Designing an antibody Fv against a Neptuniibacter c-type cytochrome

The target is a c-type cytochrome from an unclassified Neptuniibacter, possibly one domain of the protein: MKLKMKLPLLVLPLLLGEAVYADSQATYQQKCMACHDNGVAGAPKMTDRGAWTARLAERGIEGLYTSALKGRKAMPPKGACFDCSDEQIKRVVDFMVKGN

The starting design is an antibody Fv, with heavy-chain and light-chain variable domains: VH: DVQLQESGPSLVKPSQTLSLTCSVTGDSLTDGVWSWIRKFPGNRLEYMGYVLLPGIRYYNPSLKSRISITRDTSKNQYYLDLNSVTTEDTATYYCANEDLDYWGQGTLVTVSA VL: DIVLTQSPATLSVTPGNSVSLSCRASQSVEKDLHWYQQKSHESPRLLIKFISELESGIPSRFSGSGSGTDFTLSINSVETEDFGMYFCQQDNYSPATFGGGTKLEIK

Backbone model:
Amino acid sequence: MKLKMKLPLLVLPLLLGEAVYADSQATYQQKCMACHDNGVAGAPKMTDRGAWTARLAERGIEGLYTSALKGRKAMPPKGACFDCSDEQIKRVVDFMVKGN
Amino acid sequence: DVQLQESGPSLVKPSQTLSLTCSVTGDSLTDGVWSWIRKFPGNRLEYMGYVLLPGIRYYNPSLKSRISITRDTSKNQYYLDLNSVTTEDTATYYCANEDLDYWGQGTLVTVSA
Amino acid sequence: DIVLTQSPATLSVTPGNSVSLSCRASQSVEKDLHWYQQKSHESPRLLIKFISELESGIPSRFSGSGSGTDFTLSINSVETEDFGMYFCQQDNYSPATFGGGTKLEIK
């Protein structure tokens, strides 16, 4: 059947992208939201896009990854997600920076 | 006017648990970061950790699994437990707020047989 | 852990003279470098936050400067009440760490 020969390849990238986004959203909700929704202990709020833009301009995306992985001020390493991989944490940071 | 006051034993035997209380007046523990710091003989300061929210704590890896910091918002107190102490845990212990601009008076804890 | 190296370990000064205390970080701590004074039998007292921001109630003879890895606390015209220990502290990386201290003493 010629109609289905290339469809699985095109669908695969879309499914991976949606799974990664949903995984990051779920991780944010489970591990990060307690501080980042309401700005607890000086955490930049998800809704405060100016705070994220300013941090990105000052420290770059690599600086934000480092802060999340190693901890900074009142933010514990990996946001206290001890079972999160470095890659999961980086994806959540990307989600939060983009999260507009 | 925020005030912090440490309380607890001044002498603890090796292998026991060191337990201290920090009483806070003039501010609520809710949504704040509350720290423990210690100063060894010889003037070395060590940041021990903090408690922030239920389930959100930070402990200095140098203390490994020996440390626990908890809080009781109804009493406006937070606590330090340090397990399996040795003479090297002899220090003056301070509680402090998030910005480390308000400190308790400090309490000397001696670990000795 | 970020190591903060303070020098000199002891600084002897005659009141009225000016001094500078050095703090060097093992890697950049950005602006998250703070200074404390501790006199005998007292708790640490915050002097300067974020490199150069003077805490309320601290005399203007104290000032801070530096960036990244190299920081300086300056005391213009030292007074007798200034003698004691001085510590730098960073909280850019967990755990927060303190320098080994500089003892400022009369001489």

The site spans two neighbouring patches of the target. Ala34, Val40 and Ala41, with the loop residues Ala74, Pro76 and Pro77, offer mostly nonpolar surface toward the heavy chain. Helical Glu58 and Arg59, with Gly71, Arg72 and Lys73 in a loop, form a largely basic patch facing the light chain.

Residues are numbered sequentially along each chain, not by an antibody scheme. All structures and binding outcomes here are predicted by computer, and none is measured. Each trial is compared with the baseline, the best design up to that point.

Q: What does light-chain p.Ser94Trp, in CDR-L3, do to the starting design?

A: It ranks lower. Ser94 rests against target Gly71, with a hydrogen bond between their backbones. With tryptophan the complex cannot be placed reliably, so its contacts are unknown. A bulky ring may not fit so near the target backbone.

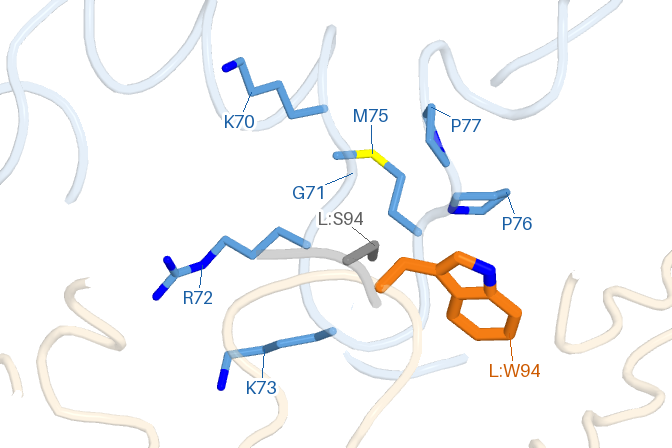
Light-chain p.Ser94Trp near target Gly71, Arg72 and Lys73, with the old side chain gray, the new one orange and target residues blue. Here and below, any dashes link polar atoms that lie close in one sampled model; some don't hold up in repeat predictions, and the text doesn't count them.

Q: How does heavy-chain p.Glu98Tyr/light-chain p.Asn92Trp fare?

A: The pair scores far below the baseline. Heavy-chain Glu98, in CDR-H3, only grazes target Ala41 and Ala74, while light-chain Asn92, in CDR-L3, hydrogen-bonds to target Arg72. The variant has no dependable modelled arrangement. Crowding is plausible, but neither replacement can be singled out.

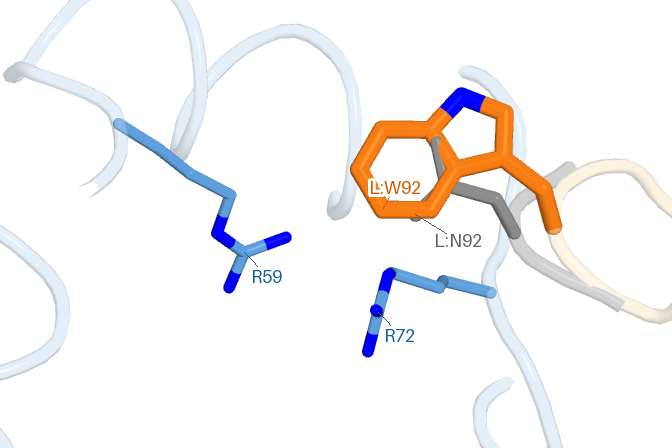
Light-chain p.Asn92Trp with target Arg59 and Arg72.

Q: What follows from heavy-chain p.Tyr50Ile, in CDR-H2?

A: The design is a poorer predicted binder. Tyr50 lies against target Ala74 and hydrogen-bonds to its backbone. With isoleucine, the position of the Fv on the target is uncertain. A short, branched side chain may fail to reach the surface that tyrosine covers.

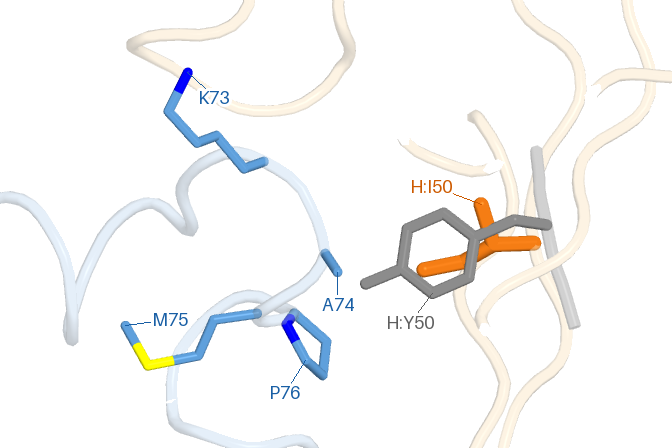
Heavy-chain p.Tyr50Ile beside target Ala74 and Pro76.

Q: What happens with light-chain p.Glu30Tyr, in CDR-L1?

A: The modelled interaction gets much stronger, and this design becomes the baseline. Glu30 forms a salt bridge with target Arg59 but also sits near the like charge of target Glu58. Tyrosine lies against both, probably easing repulsion while giving their side chains a broad surface to rest on.

Light-chain Asp32 now pairs with Arg59. Light-chain Phe50 gains contact with target Lys73 and heavy-chain Ile56 with target Pro76, while heavy-chain Leu53 leaves target Val40.

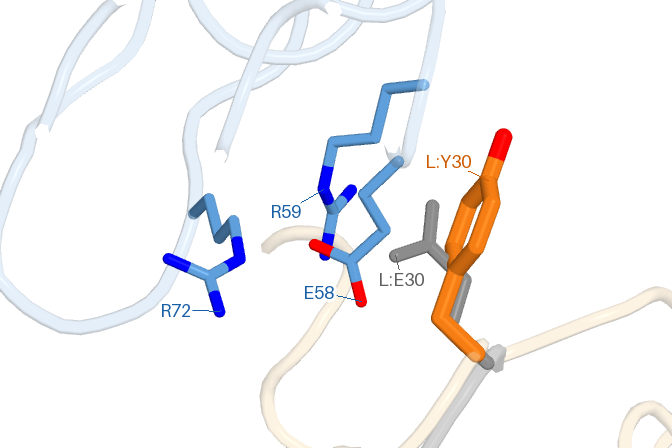
Light-chain p.Glu30Tyr with target Glu58, Arg59 and Arg72.

Q: What is the effect of heavy-chain p.Asp31Ser, in CDR-H1?

A: The design ranks about level with the baseline, which stays. Asp31 just brushes target Val40 and Ala41, and serine makes no lasting contact. The acidic side chain appears to contribute little beside this nonpolar patch.

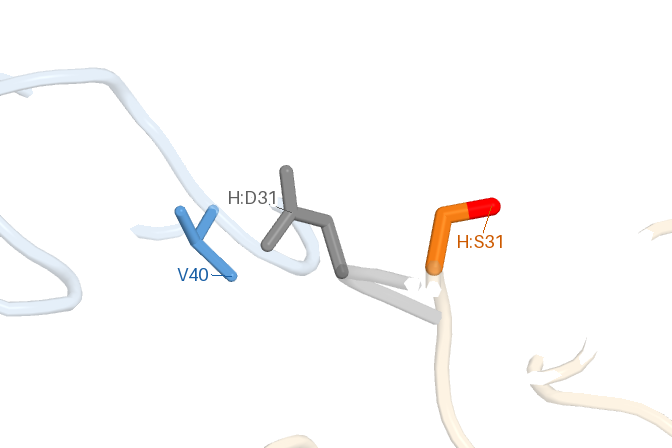
Heavy-chain p.Asp31Ser near target Val40.

Q: How does light-chain p.Tyr30Ile/p.Lys31Asp, in CDR-L1, compare?

A: The modelled interface deteriorates. Isoleucine still touches target Glu58 and Arg59, but Asp31 puts a negative charge near Glu58, where lysine makes only glancing contact. Heavy-chain Ile56 also loses target Pro76. Repulsion, loss of the ring, or both could be responsible.

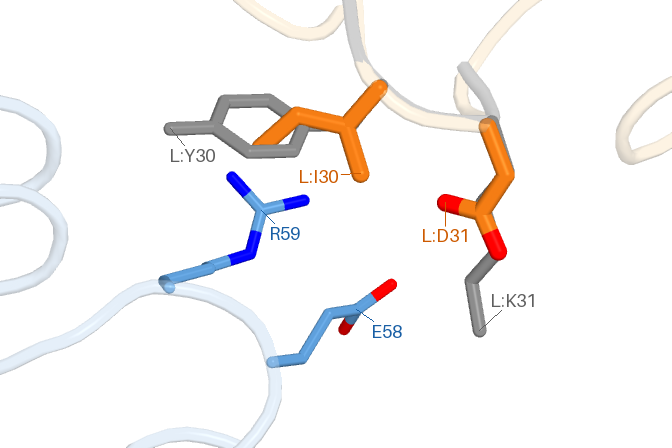
Light-chain p.Tyr30Ile/p.Lys31Asp facing target Glu58 and Arg59.

Q: What comes of heavy-chain p.Tyr50Glu/light-chain p.Asp91Tyr?

A: It ranks much lower. In the baseline, heavy-chain Tyr50 holds target Ala74, and light-chain Asp91, in CDR-L3, meets target Lys73 through a salt bridge, close packing and a backbone hydrogen bond. With both replaced, no trustworthy placement emerges, and their separate effects remain unknown.

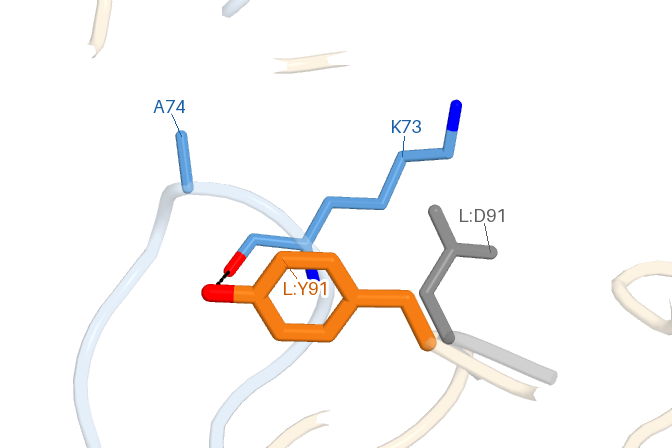
Light-chain p.Asp91Tyr near target Lys73 and Ala74.

Q: Where does light-chain p.Ser94Arg leave the design?

A: It is a much poorer predicted binder. Arginine keeps serine's contacts with target Gly71, extends along Arg72 and Lys73, and hydrogen-bonds to the Lys73 backbone. Meanwhile, heavy-chain Leu53 loses target Ala34 and light-chain Phe50 loses Lys73.

Added contacts need not help. Taken with the tryptophan result, this suggests that large side chains suit the position badly, and a positive charge beside a basic loop may add to the cost.

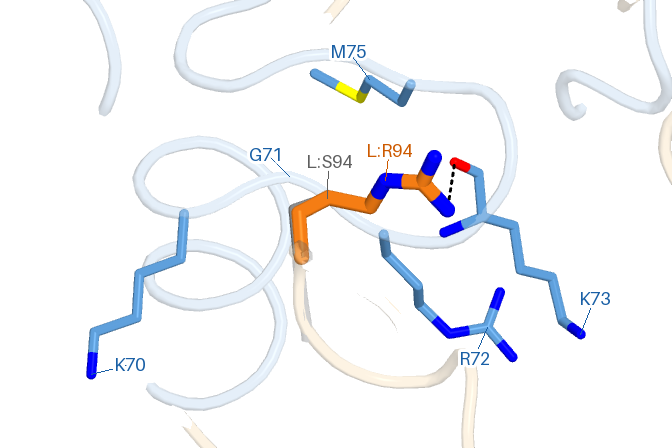
Light-chain p.Ser94Arg alongside target Gly71, Arg72 and Lys73.

Q: What does light-chain p.Asp91Leu do?

A: The modelled interaction gets much weaker. Leucine preserves the packing and backbone hydrogen bond with target Lys73 but cannot form the salt bridge, and light-chain Phe50 also loses touch with that lysine. Since leucine has roughly aspartate's shape, the missing charge is the likely cause.

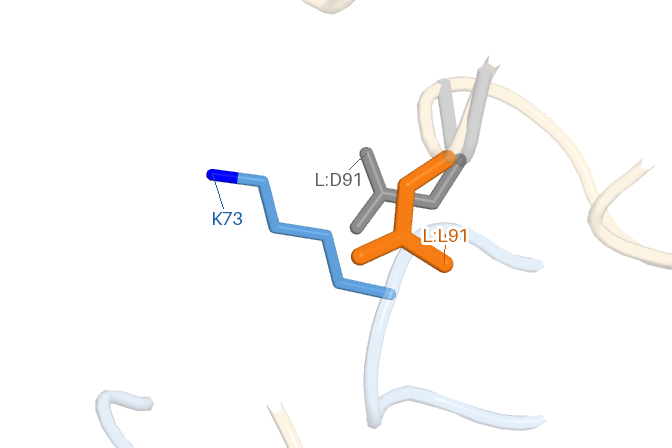
Light-chain p.Asp91Leu next to target Lys73.

Q: And heavy-chain p.Asp31Glu/light-chain p.Asp91Ile?

A: This pair scores below the baseline. Heavy-chain Glu31 gives up aspartate's faint contact with the target. Light-chain Ile91 keeps the packing and backbone bond to target Lys73, without the salt bridge. Light-chain Phe50 loses Lys73 and light-chain Asn92 loses its bond to target Arg72, though heavy-chain Leu53 regains target Val40. The result fits a need for charge at light-chain position 91 without isolating it.

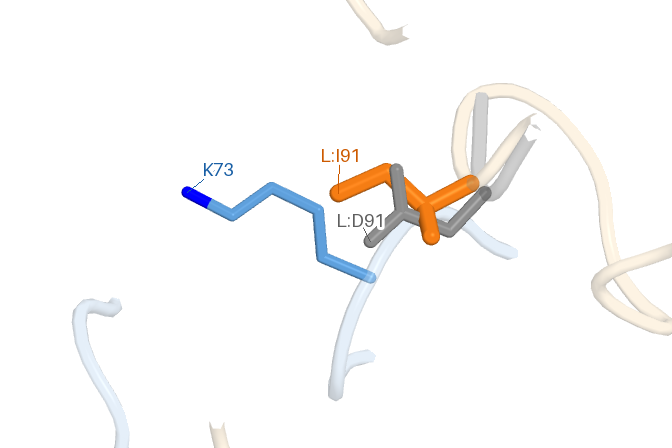
Light-chain p.Asp91Ile next to target Lys73.

Q: How does light-chain p.Asp91Gln rank?

A: It ranks lower. Glutamine retains the backbone bond and packing with target Lys73, but the salt bridge goes, as does the light-chain Phe50 contact. A neutral polar group costs less than leucine, yet apparently cannot substitute for a carboxylate.

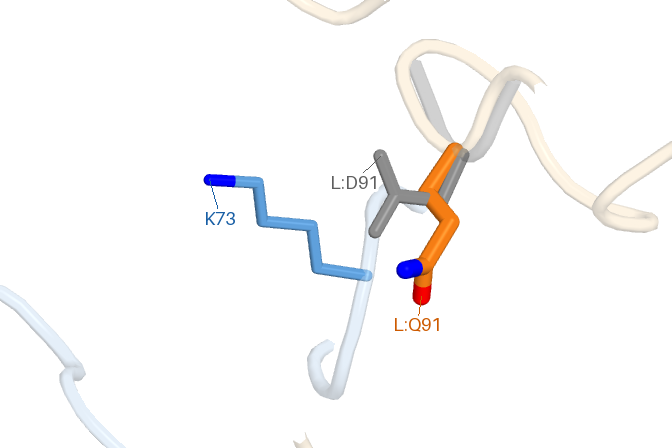
Light-chain p.Asp91Gln next to target Lys73.

Q: What results from light-chain p.Phe50Ser, in CDR-L2?

A: The modelled interface improves, and the replacement joins Tyr30 in the baseline. Phe50 leans on target Lys73, whereas serine has no persistent target contact. The contacts alone do not explain the gain, though removing the ring might leave the lysine more room among its acidic partners. It also suggests that losing the Phe50 contact is not what hurts the earlier variants.

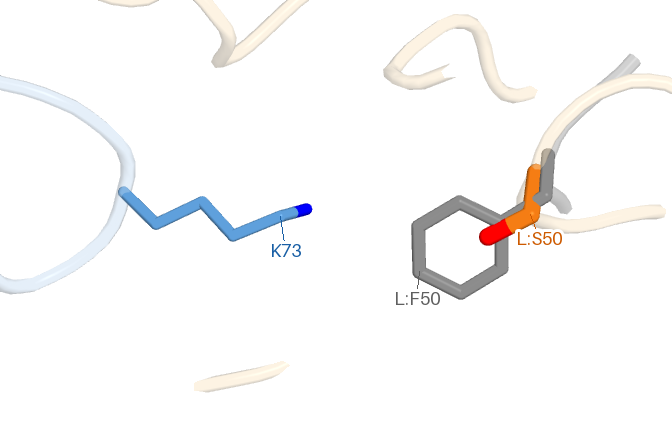
Light-chain p.Phe50Ser near target Lys73.

Q: What about heavy-chain p.Leu52Ile, in CDR-H2?

A: The design scores about the same, so leucine stays. Leu52 touches target Ala41. Isoleucine reaches both Ala41 and Ala74, and heavy-chain Val33 also meets Ala41. Either hydrophobic shape seems acceptable against these alanines, and the extra contacts bring no clear predicted benefit.

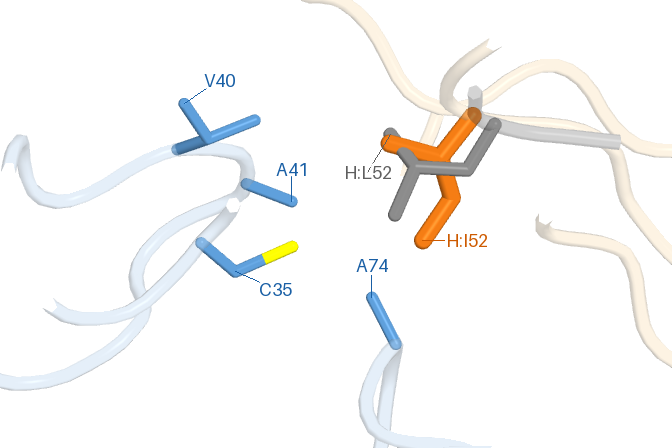
Heavy-chain p.Leu52Ile among target Val40, Ala41 and Ala74.

Q: How does the design respond to light-chain p.Tyr30Arg?

A: Its modelled interaction becomes far weaker. Tyrosine covers target Glu58 and Arg59, but arginine lies against only Arg59, bringing positive charges together. Light-chain Asp32 loses its salt bridge to Arg59 and light-chain Tyr93 leaves target Thr66, while heavy-chain Asp31 picks up target Val40. With opposite charges side by side on the target, either charge at position 30 probably meets repulsion.

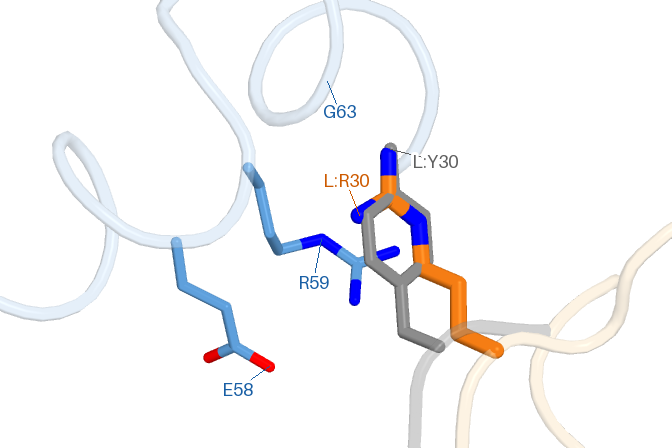
Light-chain p.Tyr30Arg facing target Glu58 and Arg59.

Q: What does heavy-chain p.Val33Ala/p.Glu98Asn, in CDR-H1 and CDR-H3, produce?

A: A better predicted binder, so both replacements enter the baseline. Val33 rests on target Ala74, whereas alanine only skims Ala41 and Ala74. Position 98 shifts from touching Ala41 as glutamate to touching Ala74 as asparagine. Heavy-chain Asp31 gains a backbone-to-backbone hydrogen bond with Ala41, and heavy-chain Leu52 loses contact there. Smaller, neutral side chains may let the loops settle closer, but the credit belongs to the pair.

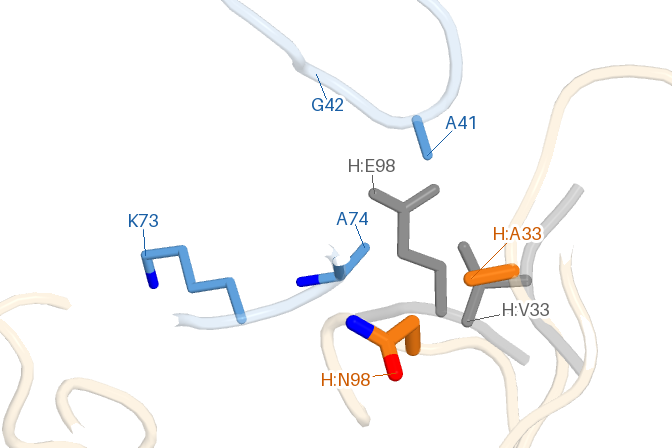
Heavy-chain p.Val33Ala/p.Glu98Asn around target Ala41 and Ala74.

Q: What is the outcome of light-chain p.Asp32Pro, in CDR-L1?

A: It scores far below the baseline. Asp32 forms salt bridges with target Arg59, Arg72 and Lys73, while proline merely touches Lys73. Light-chain Asp91 loses its salt bridge too, and the heavy-chain Asp31 bond to target Ala41 disappears, although light-chain Asn92 regains its bond to Arg72. The basic cluster probably needs this acid, and proline may also distort the loop.

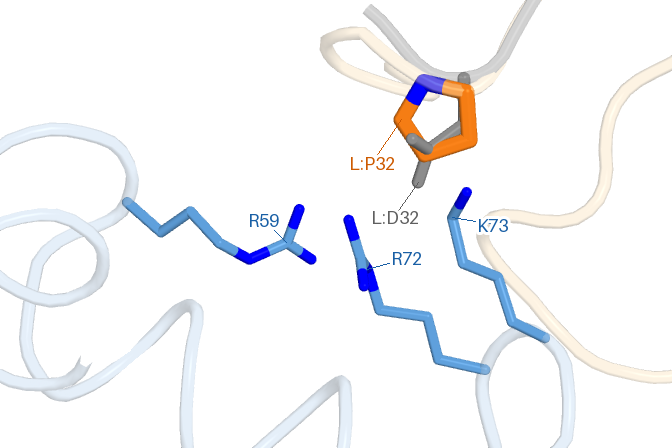
Light-chain p.Asp32Pro with target Arg59, Arg72 and Lys73.

Q: How does heavy-chain p.Gly32Ser/light-chain p.Asp91Tyr turn out?

A: The modelled interface deteriorates. Heavy-chain position 32, in CDR-H1, stays marginal, brushing target Val40 as well as Ala41. Light-chain Tyr91 keeps the packing and backbone bond with target Lys73, but both it and light-chain Asp32 lack salt bridges to that lysine. Light-chain Ser94 also loses target Pro77. Heavy-chain Asp99 pairs with Lys73 instead, apparently without making up the difference, though a cost from the new serine cannot be excluded.

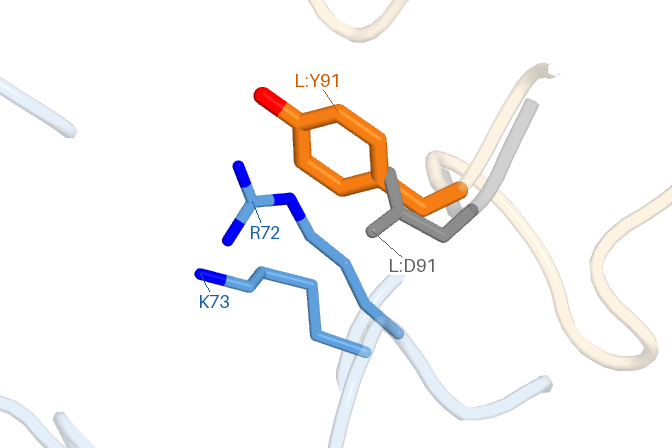
Light-chain p.Asp91Tyr near target Arg72 and Lys73.

Q: What happens with heavy-chain p.Tyr50Met?

A: It ranks about the same, and tyrosine stays. Methionine loses the hydrogen bond to target Ala74 but lies against both Ala74 and Pro76, while light-chain Ser94 gains a backbone bond with target Lys70. The tyrosine hydrogen bond thus seems replaceable, and reach may explain why methionine serves where isoleucine does not.

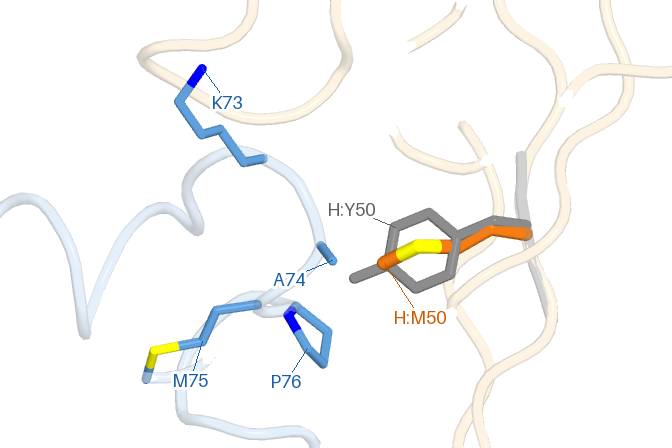
Heavy-chain p.Tyr50Met beside target Ala74 and Pro76.

The best design overall carries light-chain p.Glu30Tyr/p.Phe50Ser and heavy-chain p.Val33Ala/p.Glu98Asn. It ranks far higher than the start, and its interface is predicted with confidence.

Its sequences are: VH: DVQLQESGPSLVKPSQTLSLTCSVTGDSLTDGAWSWIRKFPGNRLEYMGYVLLPGIRYYNPSLKSRISITRDTSKNQYYLDLNSVTTEDTATYYCANNDLDYWGQGTLVTVSA VL: DIVLTQSPATLSVTPGNSVSLSCRASQSVYKDLHWYQQKSHESPRLLIKSISELESGIPSRFSGSGSGTDFTLSINSVETEDFGMYFCQQDNYSPATFGGGTKLEIK

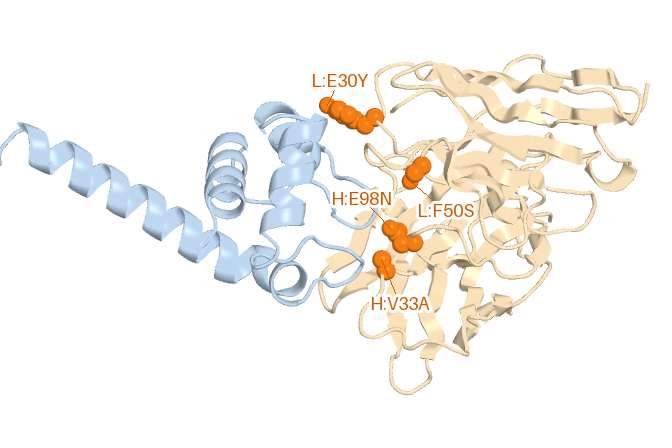
The whole final complex, with the target pale blue, the binder pale orange and side chains that differ from the start as orange spheres.

On the light chain, the predictions favor acids facing the target's basic cluster: Asp32 toward Arg59, Arg72 and Lys73, and Asp91 toward Lys73. They favor a neutral aromatic, tyrosine, at position 30 across target Glu58 and Arg59, and small serines at position 50 and at position 94, beside target Gly71 and Pro77. Light-chain Asn92 hydrogen-bonds to target Arg59 and Tyr93 rests on target Thr66 and Lys70, though neither is tested alone.

On the heavy chain, they favor a long, largely nonpolar side chain at position 50, tyrosine or methionine, against target Ala74, and the compact pair Ala33 and Asn98 nearby. Position 31 bonds to target Ala41 through its backbone, and position 52 tolerates leucine or isoleucine. Leu53, Ile56 and Tyr58, all untested, cover target Ala34, Pro76 and Pro77 respectively.

The predictions argue against removing either light-chain acid at positions 32 and 91, placing a charge at light-chain position 30, adding bulk at light-chain position 94, or putting isoleucine at heavy-chain position 50. Across this site, they favor matched charges and well-fitted side chains over simply adding contacts.